Designing a minibinder for a Lactobacillus bacteriocin immunity protein

The site considered here on the Lactobacillus bacteriocin immunity protein posed a problem of mixed chemistry. Its helices displayed aliphatic and aromatic side chains among threonines and charged residues, so a partner had to cover nonpolar surface while leaving polar groups with water or other hydrogen-bonding partners.

The target had the sequence: METSSSEKLRQDIFNYLLRNENRDFEKDYQAIINTILIAVNAEDLYSMTNREVHYARLVFNKIMETRALVDGGKDE

The starting design, a helical minibinder of 78 residues, was: MSRRERREEMIRNFRFAMELLDRAMEELRRLEEINGSSLSNEEVRRILERTFREVNGGDVDESTVRIFDSLEDVLVRD

Backbone model:
């Protein structure tokens, strides 16, 4: 019965990165994970409490919003 | 280390990261309106550096520097 909120977050991050054709997947994954872990003061994504996962998701969402601006607000 | 101290540190780090990103987004939106395309790495670095100074107030704390460096890695393209 283990469908943890941290597993869901990890899946969402992985899927987001698969859609980013303009960036190196491995470097991008490490950068995003490092930012989240530092921001929530956690050692890894697997042992976070539900509260830490909540804050981690908020940071991740903000990162996605900010990157959208950096990568171009209008390509079409 | 107590659970309370860890939570307080997390909240401080979280607030700093979110404030930095919020302020950076305001500047990025303004430049996007002017340029209308993707931003260069130099523009991103300059905005982050300025925003970091505004939020941090000139104090240098190890965790805030780590957050700044990691966000730069997230936003700057190679």
């Amino acid at each position: 019965m283990e469908t943890s909120s941290s597993e869901k977050l990890r899946q969402d991050i992985f899927n987001y990165l698969l859609r980013n054709e303009n960036r190196d997947f491995e470097k991008d994954y490490q950068a995003i994970i490092n930012t989240i872990l530092i921001a929530v003061n956690a050692e890894d994504l697997y042992s976070m409490t539900n509260r830490e996962v909540h804050y981690a998701r908020l940071v991740f969402n903000k990162i996605m919003e900010t990157r959208a601006l950096v990568d171009g607000g209008k390509d079409e | 280390m107590s659970r309370r101290e860890r939570r307080e540190e997390m909240i401080r780090n979280f607030r700093f990261a979110m404030e930095l990103l919020d302020r950076a987004m305001e500047e990025l939106r303004r430049l996007e309106e002017i340029n209308g395309s993707s931003l260069s790495n130099e523009e991103v670095r300059r905005i982050l550096e300025r925003t970091f100074r505004e939020v941090n107030g000139g104090d240098v704390d190890e965790s805030t520097v780590r957050i700044f460096d990691s966000l730069e890695d997230v936003l700057v393209r190679d």

All structures and outcomes described here were predicted by computation, and none was measured. Each variant was made from the best design at that point, called the parent sequence, and compared with it.

The change V74A, in the binder's third helix, improved the modelled interface. Val74 had rested against target Ala31, Ile32 and Arg67. Alanine gave up that packing but kept the backbone hydrogen bonds to target Arg23 and Arg67. Binder Leu71 now reached target Ile63, and the backbone of binder Asp73 and Val76 bonded to target Lys27, although binder Leu28 lost its contact with target Val70. The smaller side chain may have let the helix settle more comfortably. This variant became the parent sequence.

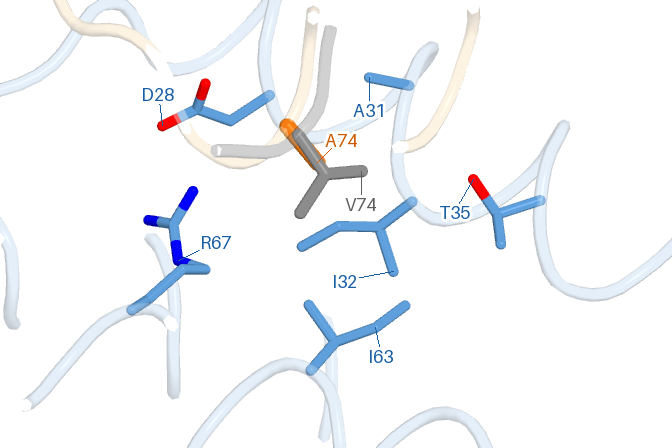
V74A, with the old side chain in gray, the new one in orange and target residues including Ala31, Ile32 and Arg67 in blue. Here and below, any dashes link polar atoms that lie close in one sampled model; only those that persist from model to model count as bonds in the text.

With L28N+E32L+S37A, the modelled interface deteriorated sharply. Leu28, in the binder's first helix, had packed against target Leu69, which asparagine only grazed. Binder Glu32 and loop residue Ser37 had brushed target Gly72, and their replacements found no lasting partner. Further away, binder Met18 and Leu21 lost contact with target Leu58 and Thr66, respectively. The loss of nonpolar cover at position 28 was a plausible cause, but no variant isolated it.

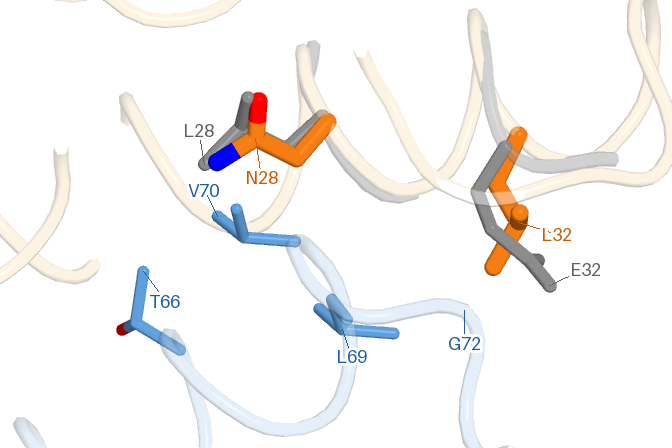
L28N and E32L beside target Thr66, Leu69, Val70 and Gly72.

V44E also caused a large deterioration. Val44, in the binder's second helix, had lain against target Val70, and with glutamate there the binder could not be placed reliably. Burying a carboxylate against a valine, with no compensating charge, was probably too costly.

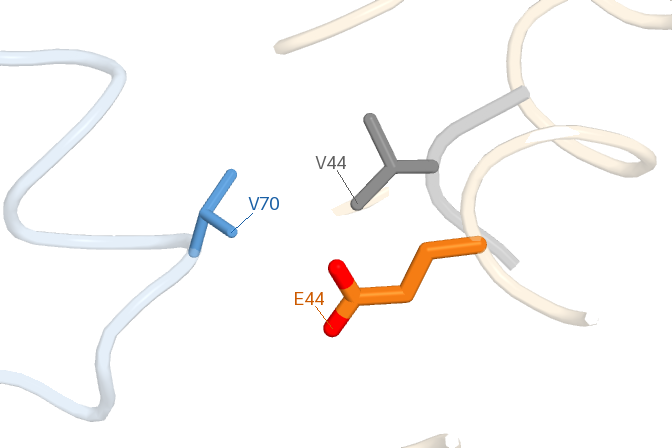
V44E, overlaid on the parent pose, near target Val70.

E9D left the modelled interface essentially unchanged, and the parent sequence was kept. Both acids at this first-helix position only skimmed target Asn41, so the shorter side chain apparently had little to lose. Binder Leu28 slipped from target Leu69 without evident cost.

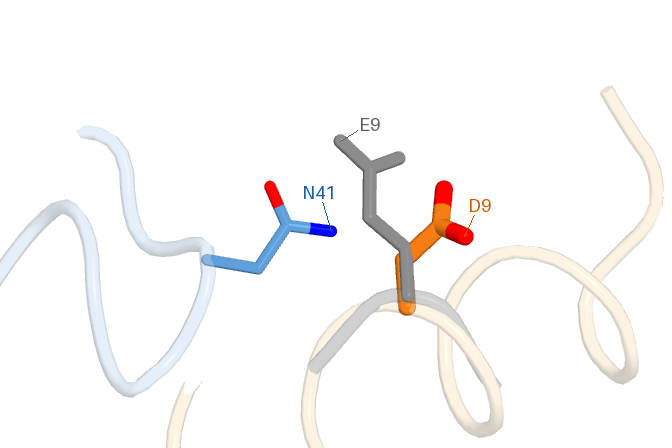
E9D next to target Asn41.

L39Y made no appreciable difference and was not adopted. This binder loop residue kept its main-chain hydrogen bond with target Val70, and the tyrosine added packing against target Leu69 and Val70. There seemed to be room for a ring, but the extra contact brought no predicted benefit.

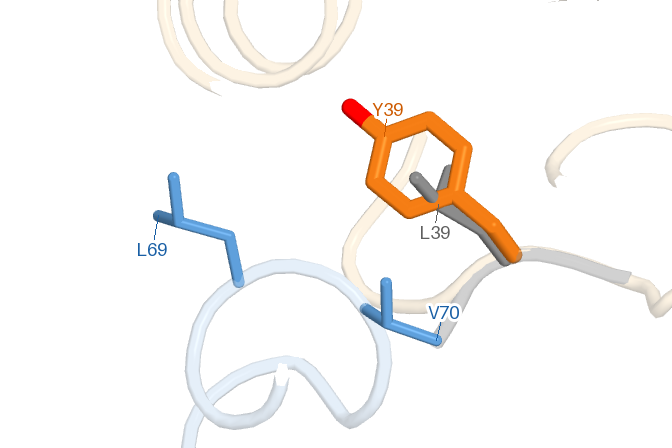
L39Y with target Leu69 and Val70.

When S63H was introduced into the third helix, the modelled interface deteriorated. Serine and histidine alike made only glancing contact with target Ile38, and binder Ser70 even gained a backbone hydrogen bond to target Thr35. The contacts did not explain the result.

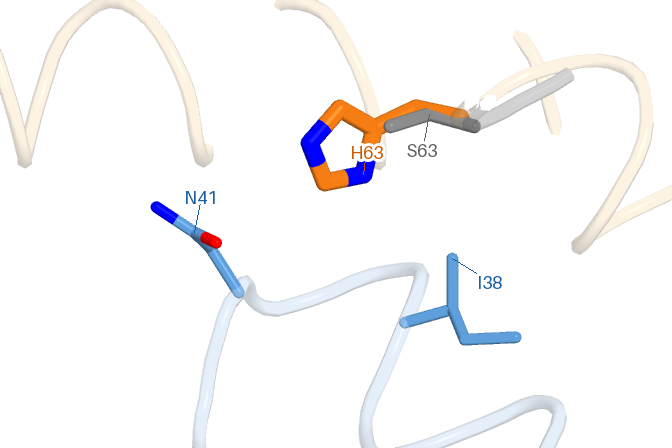
S63H near target Ile38 and Asn41.

After A17Q, the modelled interface deteriorated severely. Ala17, in the binder's first helix, had just touched target Ala39, whereas the glutamine variant had no dependable binding geometry. A long polar side chain probably could not fit where a methyl group had sat, suggesting that a light contact can mark a tight space.

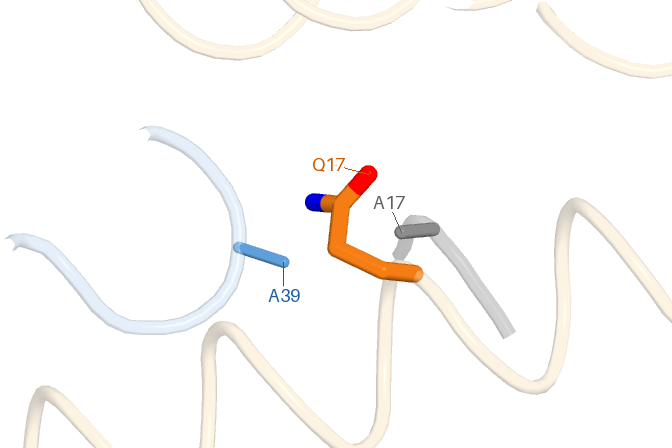
A17Q opposite target Ala39.

L21A likewise brought a steep deterioration. Leu21, midway along the binder's first helix, had packed against target Lys62 and Thr66, and its truncation left no convincing bound arrangement. Lysine's methylene chain and threonine's methyl group both offer nonpolar surface, which alanine was presumably too short to cover.

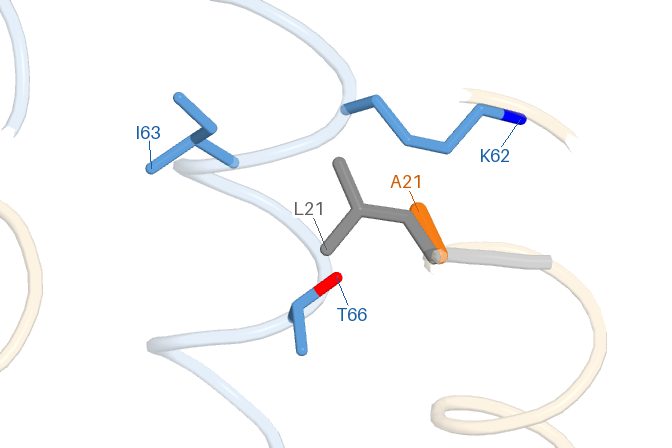
L21A, overlaid on the parent pose, with target Lys62, Ile63 and Thr66.

The modelled interface held steady with R6P, which was not carried forward. Binder Arg6 had scarcely met target Asn41, while the proline variant made a backbone hydrogen bond to it. Proline usually disrupts helices and may have been tolerated here because it lay near the start of one.

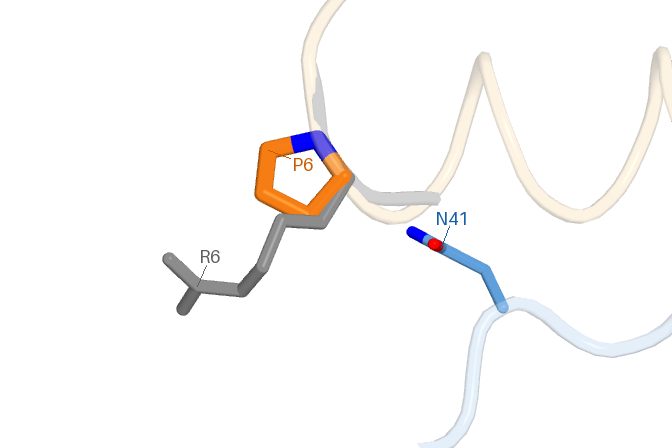
R6P beside target Asn41.

F14L+L21I+L71W made the modelled interface deteriorate greatly. Binder Phe14 had sat against target Tyr55, Leu58 and Val59, with a main-chain hydrogen bond to target Ala39. Binder Leu21 had covered target Lys62 and Thr66, and binder Leu71 had met target Thr35 and Ile63. The variant could not be positioned with confidence. Since all three replacements were hydrophobic, shape probably mattered, although the blame could not be assigned to any one.

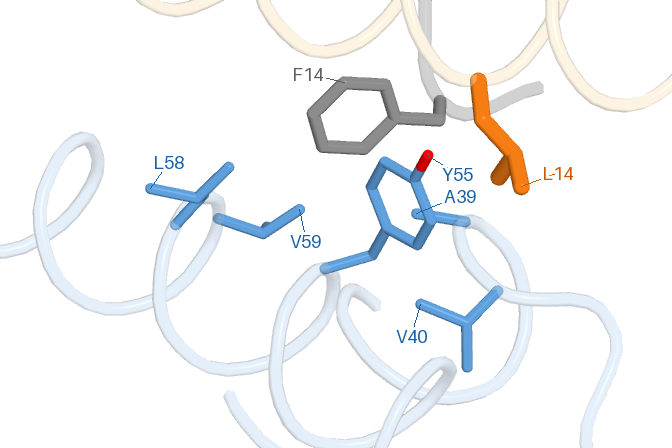
F14L, overlaid on the parent pose, among target residues including Tyr55, Leu58 and Val59.

With M25R, the modelled interface again deteriorated sharply. Met25, in the binder's first helix, had nestled among target Lys62, Glu65, Thr66 and Leu69, and arginine yielded no reliable complex. Pairing with Glu65 was conceivable, but the cost of partly burying a charge near Lys62 and Leu69 may have outweighed it.

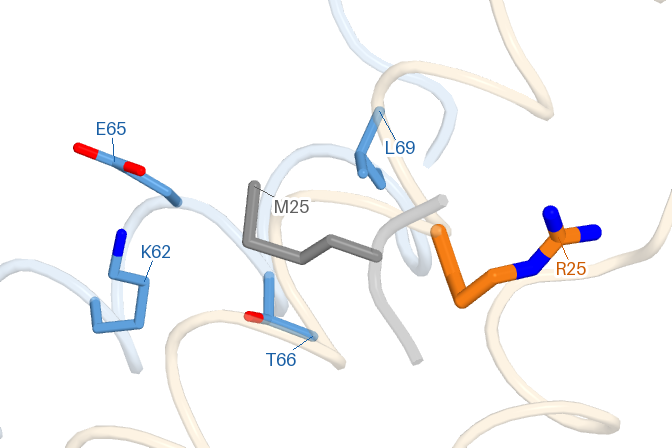
M25R, overlaid on the parent pose, with target Lys62, Glu65, Thr66 and Leu69.

A large deterioration followed I67L+L71A+R77K. In the third helix, Ile67 had contacted target Ile38, and Leu71 had bridged target Thr35 and Ile63. Arg77, in the binder's tail, had formed a salt bridge with target Asp71 while lying near the like charge of target Arg23. The variant's placement was uncertain. Shortening Leu71 removed the most nonpolar surface and was a reasonable suspect, but the changes were not separated.

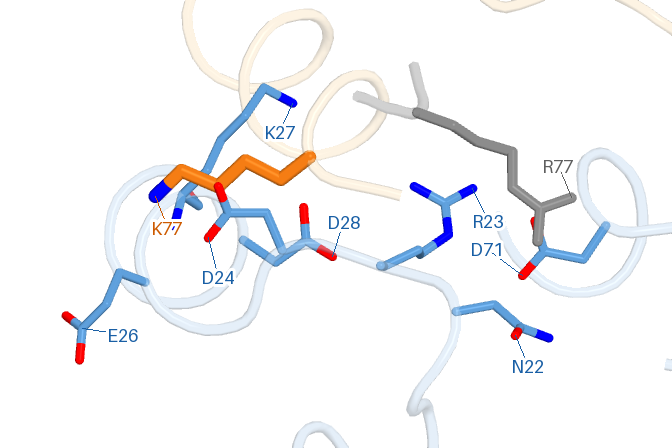
R77K, overlaid on the parent pose, near target residues including Arg23, Lys27 and Asp71.

M25F+S38L+R66Q left the modelled interface about level with that of the parent sequence, which was retained. Phe25 met the same target residues as methionine, Gln66 kept arginine's contact with target Ile38, and Leu38 touched target Gly72 as well as Asp71. Nearby contacts shifted: binder Leu21 exchanged target Thr66 for Ile63, and binder Leu39 lost its main-chain bond to target Val70. Set beside M25R, this suggested that position 25 accepted bulk if it was nonpolar.

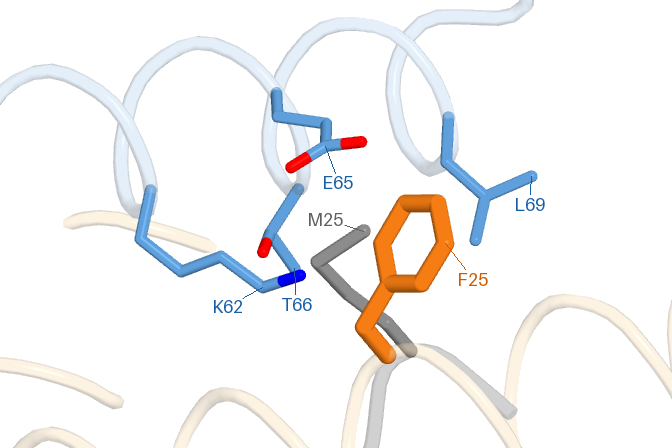
M25F among target Lys62, Glu65, Thr66 and Leu69.

R6P+M10F+D78N produced no clear change either and was set aside. Pro6 again bonded through its backbone to target Asn41, while Phe10 kept methionine's packing against target Val40 and Tyr55 but not Asn41. Replacing binder Asp78 removed both a salt bridge with target Lys27 and a likely repulsion from target Asp24, effects that may have cancelled. The backbone bonds from binder Asp73 and Val76 to Lys27 also disappeared.

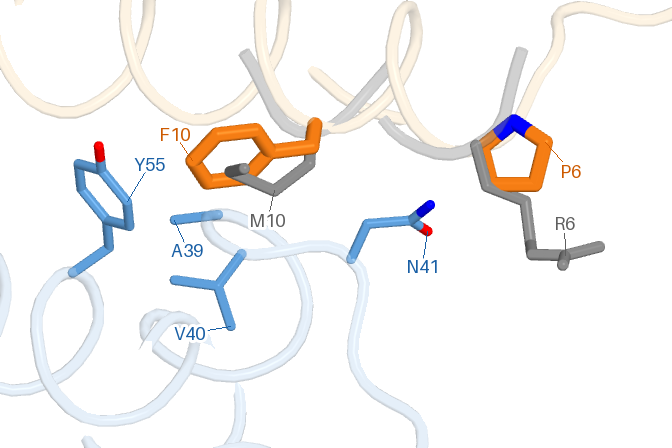
M10F and R6P with target Ala39, Val40, Asn41 and Tyr55.

Under M10I+L21A+R77Y, the modelled interface deteriorated severely. Binder Met10 had covered target Val40, Asn41 and Tyr55, binder Leu21 had lain on target Lys62 and Thr66, and binder Arg77 had paired with target Asp71. No trustworthy complex emerged for the variant. L21A alone had done comparable damage, so little could be inferred about the other two changes.

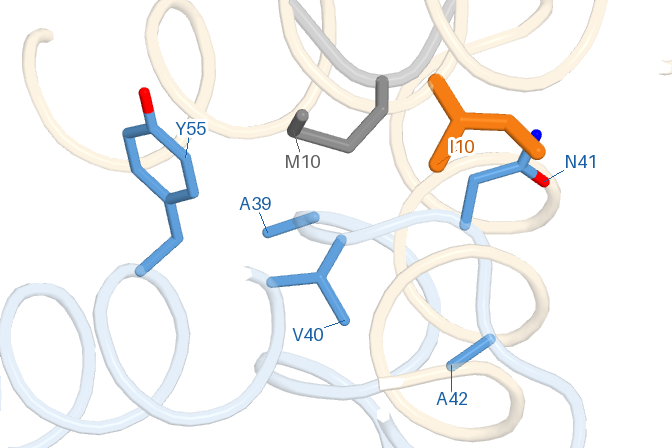
M10I, overlaid on the parent pose, near target residues including Val40, Asn41 and Tyr55.

With S38L+L39P+S63D, the modelled interface improved, and all three changes were kept. In the binder loop, Leu38 added target Gly72 to serine's contact with target Asp71. Pro39, which has no amide hydrogen, packed against target Val70 in place of the earlier main-chain bond. Asp63 rested on target Ile38, which serine had hardly reached. Binder Asp22 gained packing against target Lys62, while binder Arg77 lost its salt bridge to Asp71. Proline may have stiffened the loop, but no single change could be credited, and S38L had already appeared in a neutral variant.

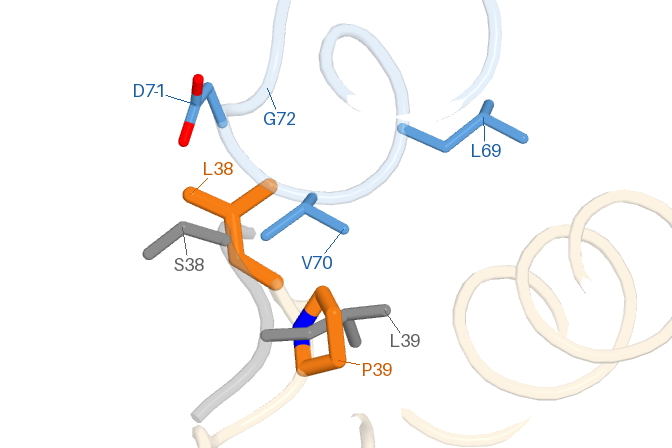
S38L and L39P beside target Leu69, Val70, Asp71 and Gly72.

The best design overall thus carried S38L+L39P+S63D+V74A. Its interface was confidently predicted and greatly improved over that of the starting design.

Its sequence was: MSRRERREEMIRNFRFAMELLDRAMEELRRLEEINGSLPSNEEVRRILERTFREVNGGDVDEDTVRIFDSLEDALVRD

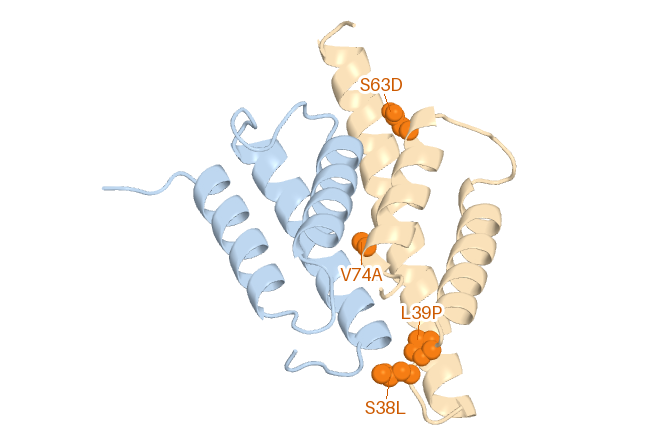
The final complex, with the target in pale blue, the binder in pale orange and side chains that differ from the start as orange spheres.

Taken together, the predictions favored a binder whose first helix laid a nonpolar stripe along the target. Met10, Phe14 and Met18 covered the patch formed by target Val40, Tyr55, Leu58 and Val59, while Leu21, Met25 and Leu28 followed the target helix from Lys62 to Leu69, flanked by a salt bridge from binder Asp22 to Lys62. Position 21 appeared to need the reach of leucine and position 17 a small side chain, whereas positions 10 and 25 accepted phenylalanine in combined variants.

On the rest of the binder, the models favored nonpolar Val44 against target Val70 and a small alanine at position 74, with Ile67 and Leu71 retained against target Ile38, Thr35 and Ile63. Leu38, Pro39 and Asp63 were favored as a set, and peripheral positions 6, 9 and 78 tolerated the replacements tried. The predictions argued against charge at positions 25 and 44, glutamine at 17, histidine at 63, truncation of Leu21, and reshaping several closely packed hydrophobic residues at once.